Notebook: nanobody mutants against a bacterial DUF1905 domain-containing protein

The target is a DUF1905 domain-containing protein from bacteria, and the binder is a nanobody. The chemical problem is a mixed surface. Tyr15, Trp21, Phe23, Trp45 and Phe64 offer aromatic area, but Ser47, Thr61 and Ser62 are polar, Arg43, Arg51 and Lys67 are positively charged, and Asp60 and Glu66 are negatively charged. A binder has to cover the rings without stranding polar groups. Every structure and every binding outcome below is computed; nothing here has been measured at the bench.

Target sequence: MDEYERKIKAKVWLYPGPSPWYFITIPEKNSLEIKKKFGAFHRGWGSIPVRIRLGLTNWDTSIFWEKKGTYILPIKKSVRASEKITSGDTVSFTMTIQNIV
Starting binder: QVQLQESGGGLVQAGGSLRLSCTASGRTFGIEYMGWFRQAPGKEREFVATVLVFIGSTDYADSVKGRFTISRDNAKNTVYLQMNSLKPEDTAVYYCAARVLLRADSTEVYDYWGQGTQVTVSS

Backbone model:
């Protein structure tokens, strides 16, 4: 069972397109570790399921591989409201990657 | 709950171009990726191109980089594959695919597939 857990500190940013999204970019070091460990199991898709612990909130979501060579983590509205998060904030969270077969 | 309809396949001479289209219908919210896979006779289905619907980031198989371009029209729930400089090796059934997150607070995903469209590249 492959399990990967890291504490991550990173800045929240806003993608202002037609449907605005709030993201965290997973730092390059962590992204490369994840890509090496789990990337071979992708079937052309770039997403990996994760569990996030941020403040008092736990939730399951996915991180997405993007062209720049890092993963991005979307932050849903309910979490942003509960944890009082906005773009430009630096947040700390624990990310656990679930086993991928 | 998501239906994918491909169009645009056909017969073309080597060096030619084709443009494939794929339109998603049904319950289309929550689509994370749309993309193209292909399968030649006797071979496994292989990745061709994908677009991350949220921000438009794209990725391509090495064998098609520089020749194929994926693009999207989110208002029409449609992706396109522009295939240029076609080679006989590109002959395959091309499948549109979509990856959908089933619940906002879950990591459960489901992959939907179209029926496929034949692309044949003659010498």

Residues are numbered sequentially along each chain, not by an antibody scheme. Each mutant is built on the incumbent, the best-ranked design so far, beginning with the starting binder.

1. A change is made to the binder: Thr50 to Asn, in CDR2. Thr50 sits at the edge of the interface, with only marginal contact to the target's Gly44 and Trp45. The predicted outcome for binding is an improvement, and the mutation is carried forward. Asn50 hydrogen-bonds to the backbone of Gly44 and packs against Trp45. The likely reason is that its longer, polar amide reaches a partner that Thr50 does not.

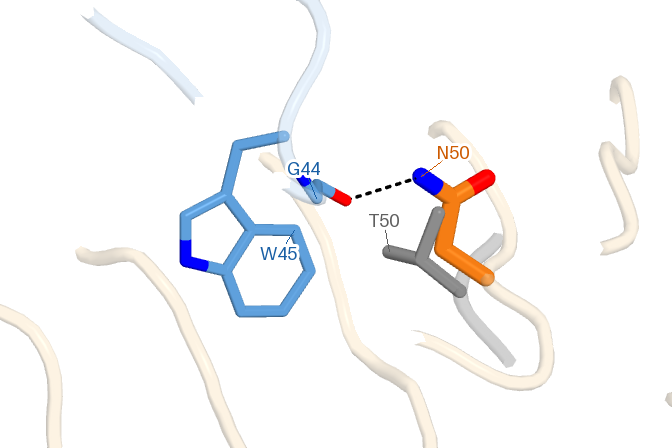
Thr50 to Asn, with the old side chain in gray, the new one in orange and the target's Gly44 and Trp45 in blue. Here and below, any dashes link polar atoms that lie close in one sampled model; the description keeps to bonds found in a majority of the models.

2. The next mutation is Arg99 to Asp, in CDR3. Arg99 packs against the target's Trp45 and hydrogen-bonds to Ser47. Introduced into this binder, the mutation is predicted to be a severe setback for binding, so the incumbent stays. No reliable placement emerges for the mutant, so there are no new contacts to read. Asp is shorter and reverses the charge, and it probably cannot replace what Arg99 does at both residues.

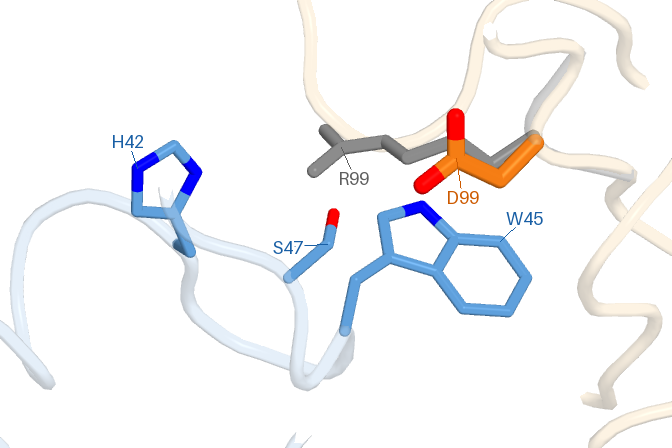
Arg99 to Asp, the mutant laid onto the earlier design's pose, with the target's His42, Trp45 and Ser47.

3. In CDR1, Glu32 to Tyr is tried. Glu32 lies against the target's Phe64. The binder bearing this mutation falls far below the incumbent in predicted binding and is set aside. The model gives no trustworthy pose for Tyr32. An aromatic residue might look natural beside Phe64, but Tyr is bulkier and lacks the negative charge of Glu; either difference could matter.

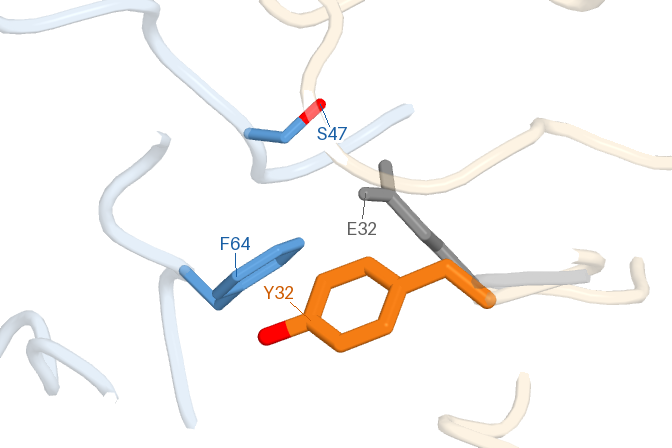
Glu32 to Tyr, the mutant laid onto the earlier design's pose, with the target's Ser47 and Phe64.

4. Ile55 to Glu comes next, in CDR2. Ile55 packs on the target's Tyr15 and Phe23, and its backbone hydrogen-bonds to Tyr15. The Glu55 variant probably binds much less strongly, by this prediction, and the incumbent is kept. The mutant's position at the interface is left unresolved. A plausible reason is that a charged side chain is poorly suited to a place where the old one rests on two aromatic rings.

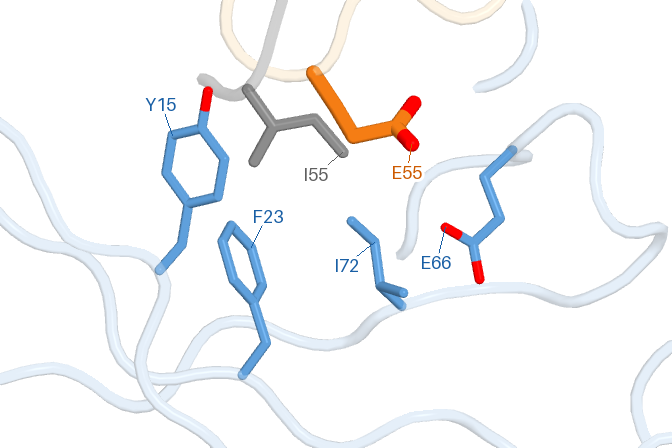
Ile55 to Glu, with the target's Tyr15, Phe23, Glu66 and Ile72.

5. Ala97 to Val is a small enlargement at the start of CDR3. Ala97 packs against the target's Trp45. The variant is annotated as strongly affinity-lowering in the computed ranking, and Ala97 remains. The model does not commit to a binding mode for it. Val adds only a little nonpolar bulk, so the inference is that there is not much spare room beside Trp45.

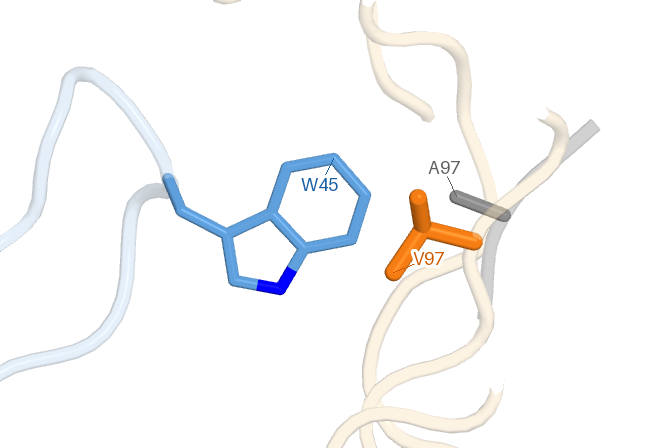
Ala97 to Val, with the target's Trp45.

6. A change is made in CDR1: Tyr33 to Met. Tyr33 packs on the target's Trp45, Gly46, Ser47 and Phe64, and its side chain hydrogen-bonds to the backbone of Gly46. The predicted outcome for binding is a decline, and the incumbent stands. Met33 still packs on all four residues, but the hydrogen bond is gone. Met has neither a hydroxyl nor an aromatic ring, and losing them is the likely cost.

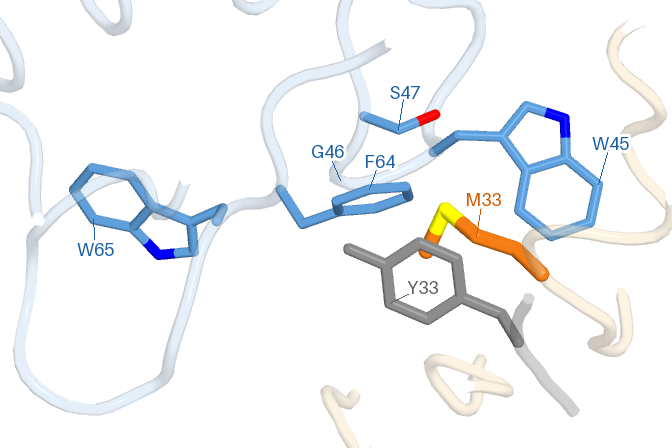
Tyr33 to Met, with the target's Trp45, Gly46, Ser47, Phe64 and Trp65.

7. The same position is tested with Tyr33 to Leu. The old residue's contacts are as before: Trp45, Gly46, Ser47 and Phe64, plus the hydrogen bond to the backbone of Gly46. Introduced into this binder, Leu33 is predicted to be a major setback for binding, and it is not kept. This time the model cannot place the mutant with any assurance. Like Met, Leu is nonpolar and has no ring or hydroxyl, which again suggests that Tyr contributes more than greasy surface.

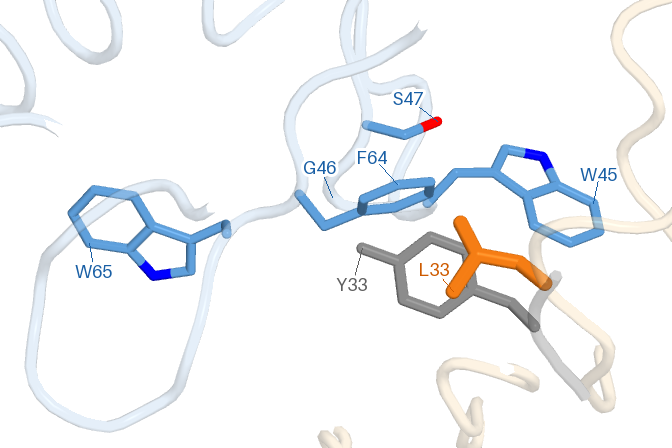
Tyr33 to Leu, with the target's Trp45, Gly46, Ser47, Phe64 and Trp65.

8. Thr107 to Val is made in CDR3. Thr107 packs on the target's Pro49, Asp60 and Thr61. The binder bearing Val107 far outperforms the incumbent in the prediction and replaces it. Val107 keeps Pro49 and Asp60, while the binder's Leu101 now covers Thr61. Elsewhere, the Phe54 backbone gains a hydrogen bond to Trp21 and the Arg99 side chain gains one to the backbone of Ser47, while the Ile55 backbone loses its bond to Tyr15. Val is close to Thr in size but nonpolar, which probably suits Pro49 better.

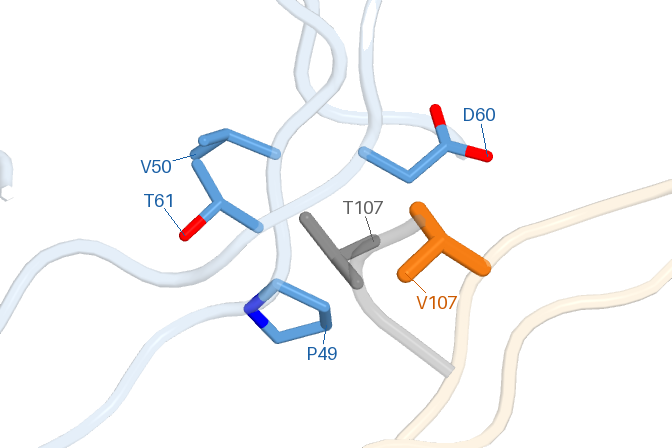
Thr107 to Val, the old binder laid onto the new pose, with the target's Pro49, Val50, Asp60 and Thr61.

9. Leu101 to Arg follows, also in CDR3. Leu101 packs on the target's Thr61. The Arg101 variant probably binds less strongly, according to the prediction, so Leu101 is retained. Arg101 still packs on Thr61 and adds a hydrogen bond to Ser62. Against that, Glu32 loses its hydrogen bond to Ser47, Arg103 no longer packs on Asp60, and the Asp105 backbone loses its bond to Arg51. The new contact seems not to repay these losses, perhaps because the larger, charged side chain disturbs its neighbors.

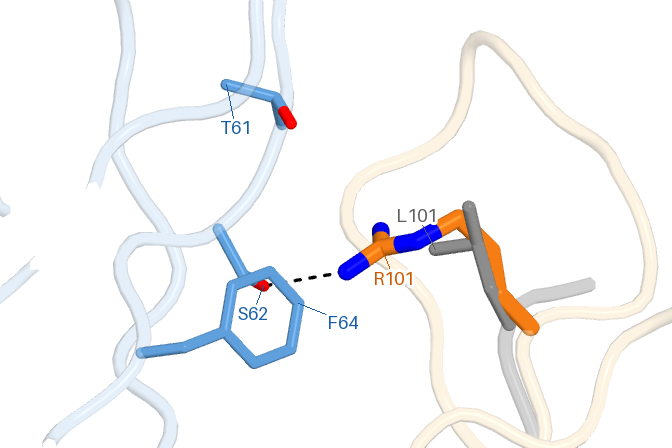
Leu101 to Arg, the old binder laid onto the new pose, with the target's Thr61, Ser62 and Phe64.

10. Position 107 is revisited with Val107 to Leu. Val107 packs on the target's Pro49 and Asp60. The variant is annotated as affinity-lowering in the modelled comparison, and Val107 stays. Leu107 holds Pro49 but touches Gln98 instead of Asp60, and the Asp105 backbone hydrogen bond to Arg51 disappears. Leu is just as nonpolar as Val, so its greater size is the likelier problem.

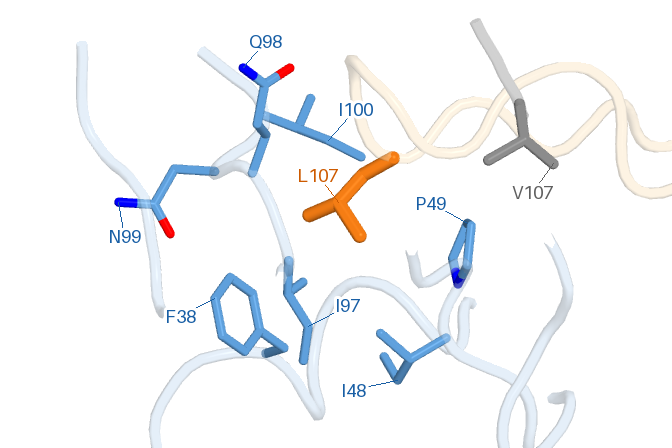
Val107 to Leu, the old binder laid onto the new pose, with the target's Phe38, Ile48, Pro49, Ile97, Gln98, Asn99 and Ile100.

11. A change is made to the binder at Arg99, this time to Glu. In the incumbent, the Arg99 side chain hydrogen-bonds to the backbones of the target's Phe41, His42 and Ser47 and also to the Ser47 side chain. It packs on Trp45 as well, despite sitting near the like-charged Arg43. The predicted outcome for binding is a steep decline; Arg99 is kept. No dependable pose is obtained. Glu would remove the like-charge proximity to Arg43, but that apparently does not make up for losing the hydrogen bonds of Arg.

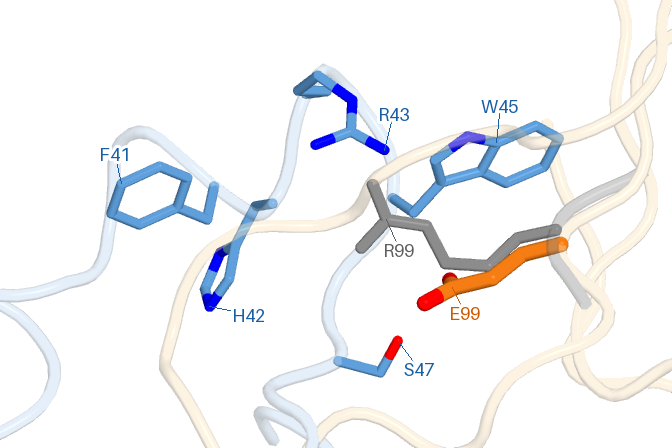
Arg99 to Glu, the mutant laid onto the earlier design's pose, with the target's Phe41, His42, Arg43, Trp45 and Ser47.

12. In CDR2, Leu52 to Ile is tried. Leu52 packs on the target's Phe64. Introduced into this binder, Ile52 is predicted to be a setback for binding, and the incumbent remains. Ile52 also packs on Phe64, and the binder's Glu108 gains contact with the target's Val101. However, Ile55 loses its packing on Tyr15 and the Asp105 backbone loses its hydrogen bond to Arg51. Leu and Ile match in size and polarity, so the direct contact does not explain the result; the difference in branching may matter.

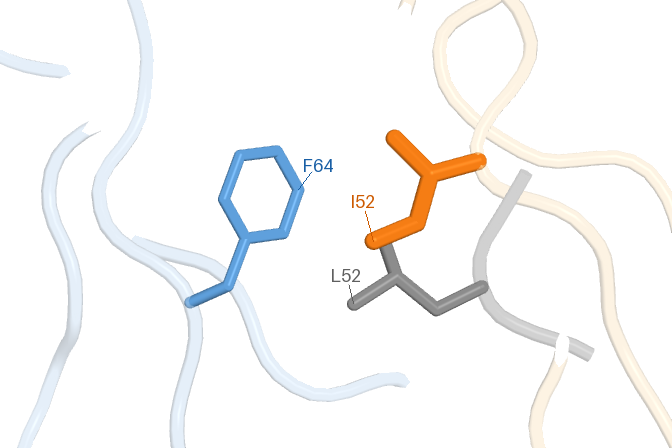
Leu52 to Ile, with the target's Phe64.

13. Leu101 to Phe puts a ring where Leu101 packs on the target's Thr61. The binder bearing Phe101 greatly underperforms the incumbent in predicted binding and is dropped. Phe101 reaches more of the target, packing on Pro49, Asp60 and Thr61. Yet Val107 loses its own packing on Pro49, and the Asp105 backbone hydrogen bond to Arg51 is lost. The bulkier ring probably displaces a neighbor that was already doing useful work.

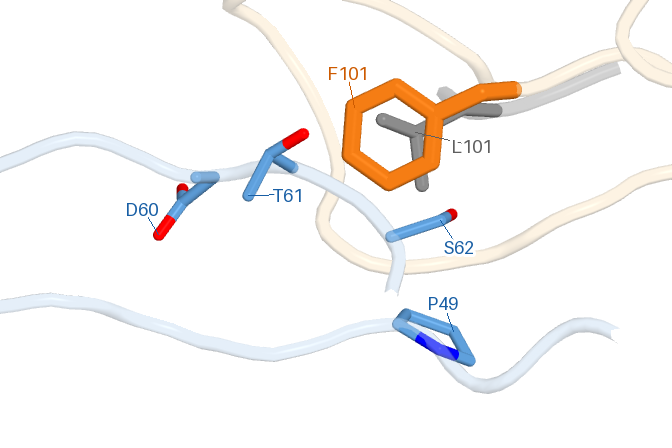
Leu101 to Phe, with the target's Pro49, Asp60, Thr61 and Ser62.

14. Ala97 to Phe is a much larger step than the earlier Val. Ala97 packs on the target's Trp45. The Phe97 variant probably binds far less strongly, as modelled, and Ala97 remains. Where the mutant would sit is uncertain. Aromatic character alone evidently does not rescue this position in the prediction, and the result fits the idea that bulk is poorly tolerated here.

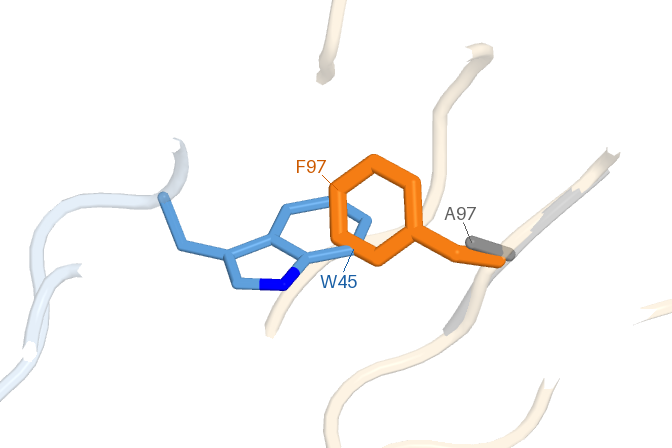
Ala97 to Phe, the mutant laid onto the earlier design's pose, with the target's Trp45.

15. Next door, Ala98 to Gly removes a single methyl group. Ala98 is only peripherally near the target's Trp45. The variant is annotated as strongly affinity-lowering by the prediction, and the incumbent is unchanged. The model offers no firm pose. So slight a contact does not explain so large a drop; glycine's extra backbone freedom is one possibility, untested here.

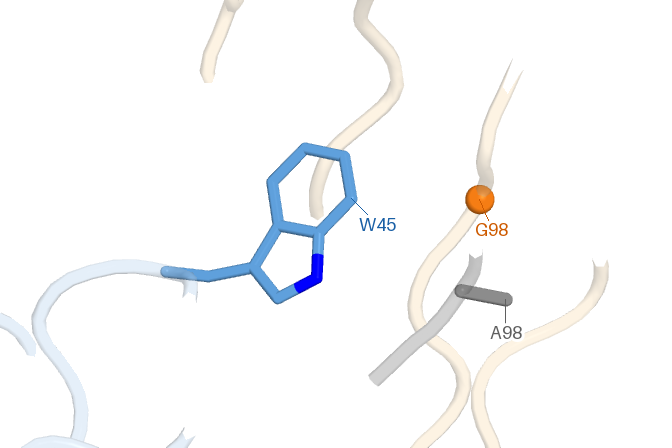
Ala98 to Gly, with the target's Trp45.

16. A change is made that preserves charge: Arg99 to Lys. Arg99 carries the same hydrogen bonds to Phe41, His42 and Ser47, and the same packing on Trp45, near Arg43. The predicted outcome for binding is a large decline, and Arg99 is retained. Once more the mutant cannot be placed securely. Since Lys is also positive, charge alone is not enough; Lys has fewer hydrogen-bonding groups than Arg, which is the likely shortfall.

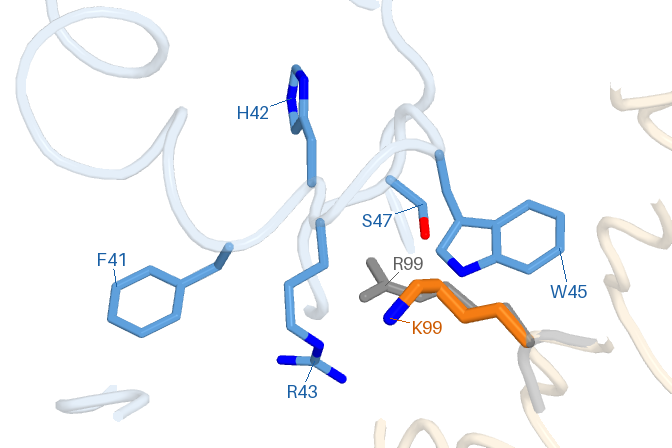
Arg99 to Lys, the mutant laid onto the earlier design's pose, with the target's Phe41, His42, Arg43, Trp45 and Ser47.

17. Glu32 to His returns to CDR1. In the incumbent, Glu32 hydrogen-bonds to the target's Ser47 and Ser62 and packs on Phe64. Introduced into this binder, His32 is predicted to be a heavy setback for binding and is not adopted. Its pose is too uncertain to interpret. His is polar but lacks the negatively charged carboxylate of Glu, as Tyr does, and that shared loss is a reasonable suspect.

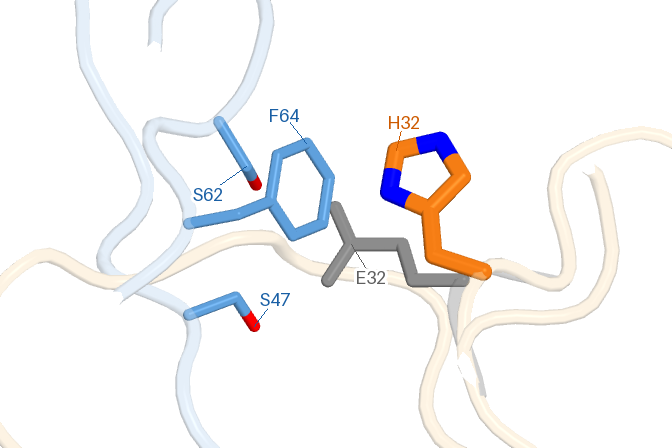
Glu32 to His, the mutant laid onto the earlier design's pose, with the target's Ser47, Ser62 and Phe64.

18. Phe54 to Ile is made in CDR2. Phe54 packs on the target's Trp21, Phe64 and Pro74, and its backbone hydrogen-bonds to Trp21. The binder bearing Ile54 outperforms the incumbent in predicted binding and takes its place. Ile54 packs on Trp21, Phe23 and Phe64, giving up Pro74 and the backbone hydrogen bond. The contacts do not plainly account for the gain, though a smaller nonpolar side chain may fit better among these three rings.

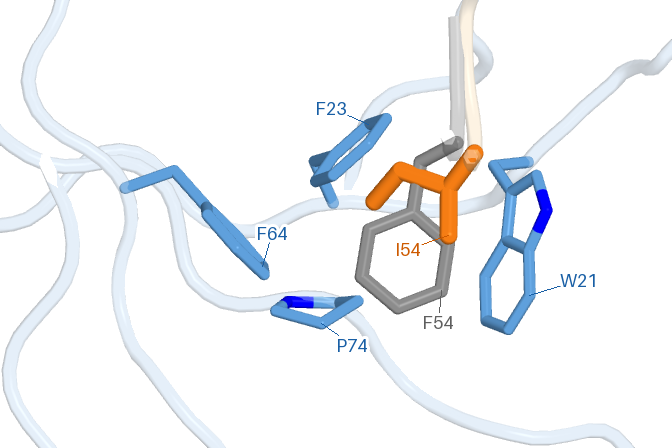
Phe54 to Ile, with the target's Trp21, Phe23, Phe64 and Pro74.

19. Val107 to His tests a polar ring in CDR3. Val107 packs on the target's Pro49 and Asp60. The His107 variant probably binds less strongly, the prediction suggests, and Val107 stays. His107 packs on Pro49 and Val50 but leaves Asp60, and Arg103 also loses its packing there. His is both larger and more polar than Val, and either property may work against it.

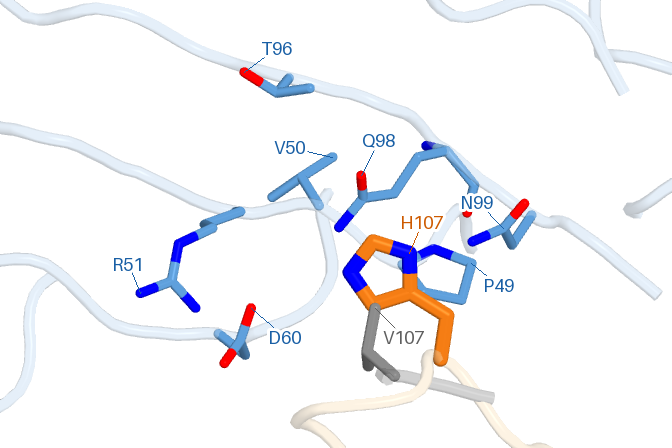
Val107 to His, with the target's Pro49, Val50, Arg51, Asp60, Thr96, Gln98 and Asn99.

The overall best is therefore the starting binder with Thr50 to Asn, Thr107 to Val and Phe54 to Ile. It is predicted to bind far better than the start, with a confidently modelled interface.

Final binder: QVQLQESGGGLVQAGGSLRLSCTASGRTFGIEYMGWFRQAPGKEREFVANVLVIIGSTDYADSVKGRFTISRDNAKNTVYLQMNSLKPEDTAVYYCAARVLLRADSVEVYDYWGQGTQVTVSS

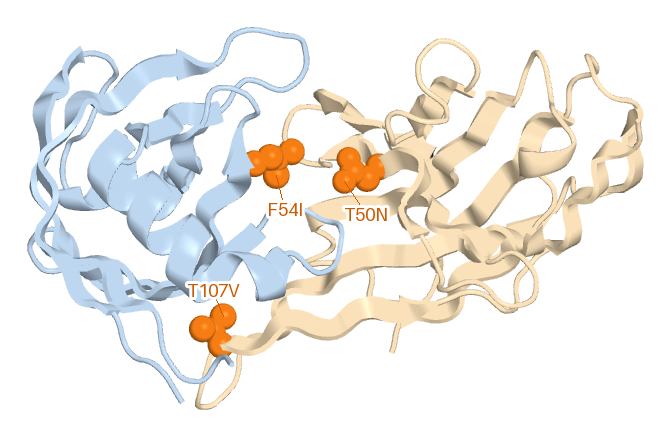
The whole final complex, with the target in pale blue, the binder in pale orange and the side chains that differ from the start as orange spheres.

What this target wants from a binder, as far as the predictions go, is a close nonpolar fit over its rings, with a few polar side chains placed precisely. Arg99 is the clearest anchor: they favor keeping Arg itself beside Trp45 and Ser47, since Asp, Glu and Lys all fare far worse. Glu32 is favored over Tyr and His near Ser47, Ser62 and Phe64. Tyr33 should keep both its ring and its hydroxyl, and Asn50 is preferred to Thr near Gly44 and Trp45.

The nonpolar positions need the right size as well as the right character. Ala97 should stay small against Trp45, and Ala98 is best left alone, though the reason is unclear. Leu52 is favored over Ile at Phe64, and Ile54 over Phe among Trp21, Phe23 and Phe64. Ile55 should not become an acid beside Tyr15 and Phe23. Leu101 is preferred to Arg or Phe at Thr61, and Val107 to Thr, Leu or His at Pro49 and Asp60.

Two modelled salt bridges, Asp59 with the target's Lys67 and Asp111 with its Arg43, look worth preserving, but no mutant tests them. The main things to avoid are added bulk beside Trp45, charge against the Tyr15 and Phe23 rings, and any swap that gains one contact while unsettling its neighbors.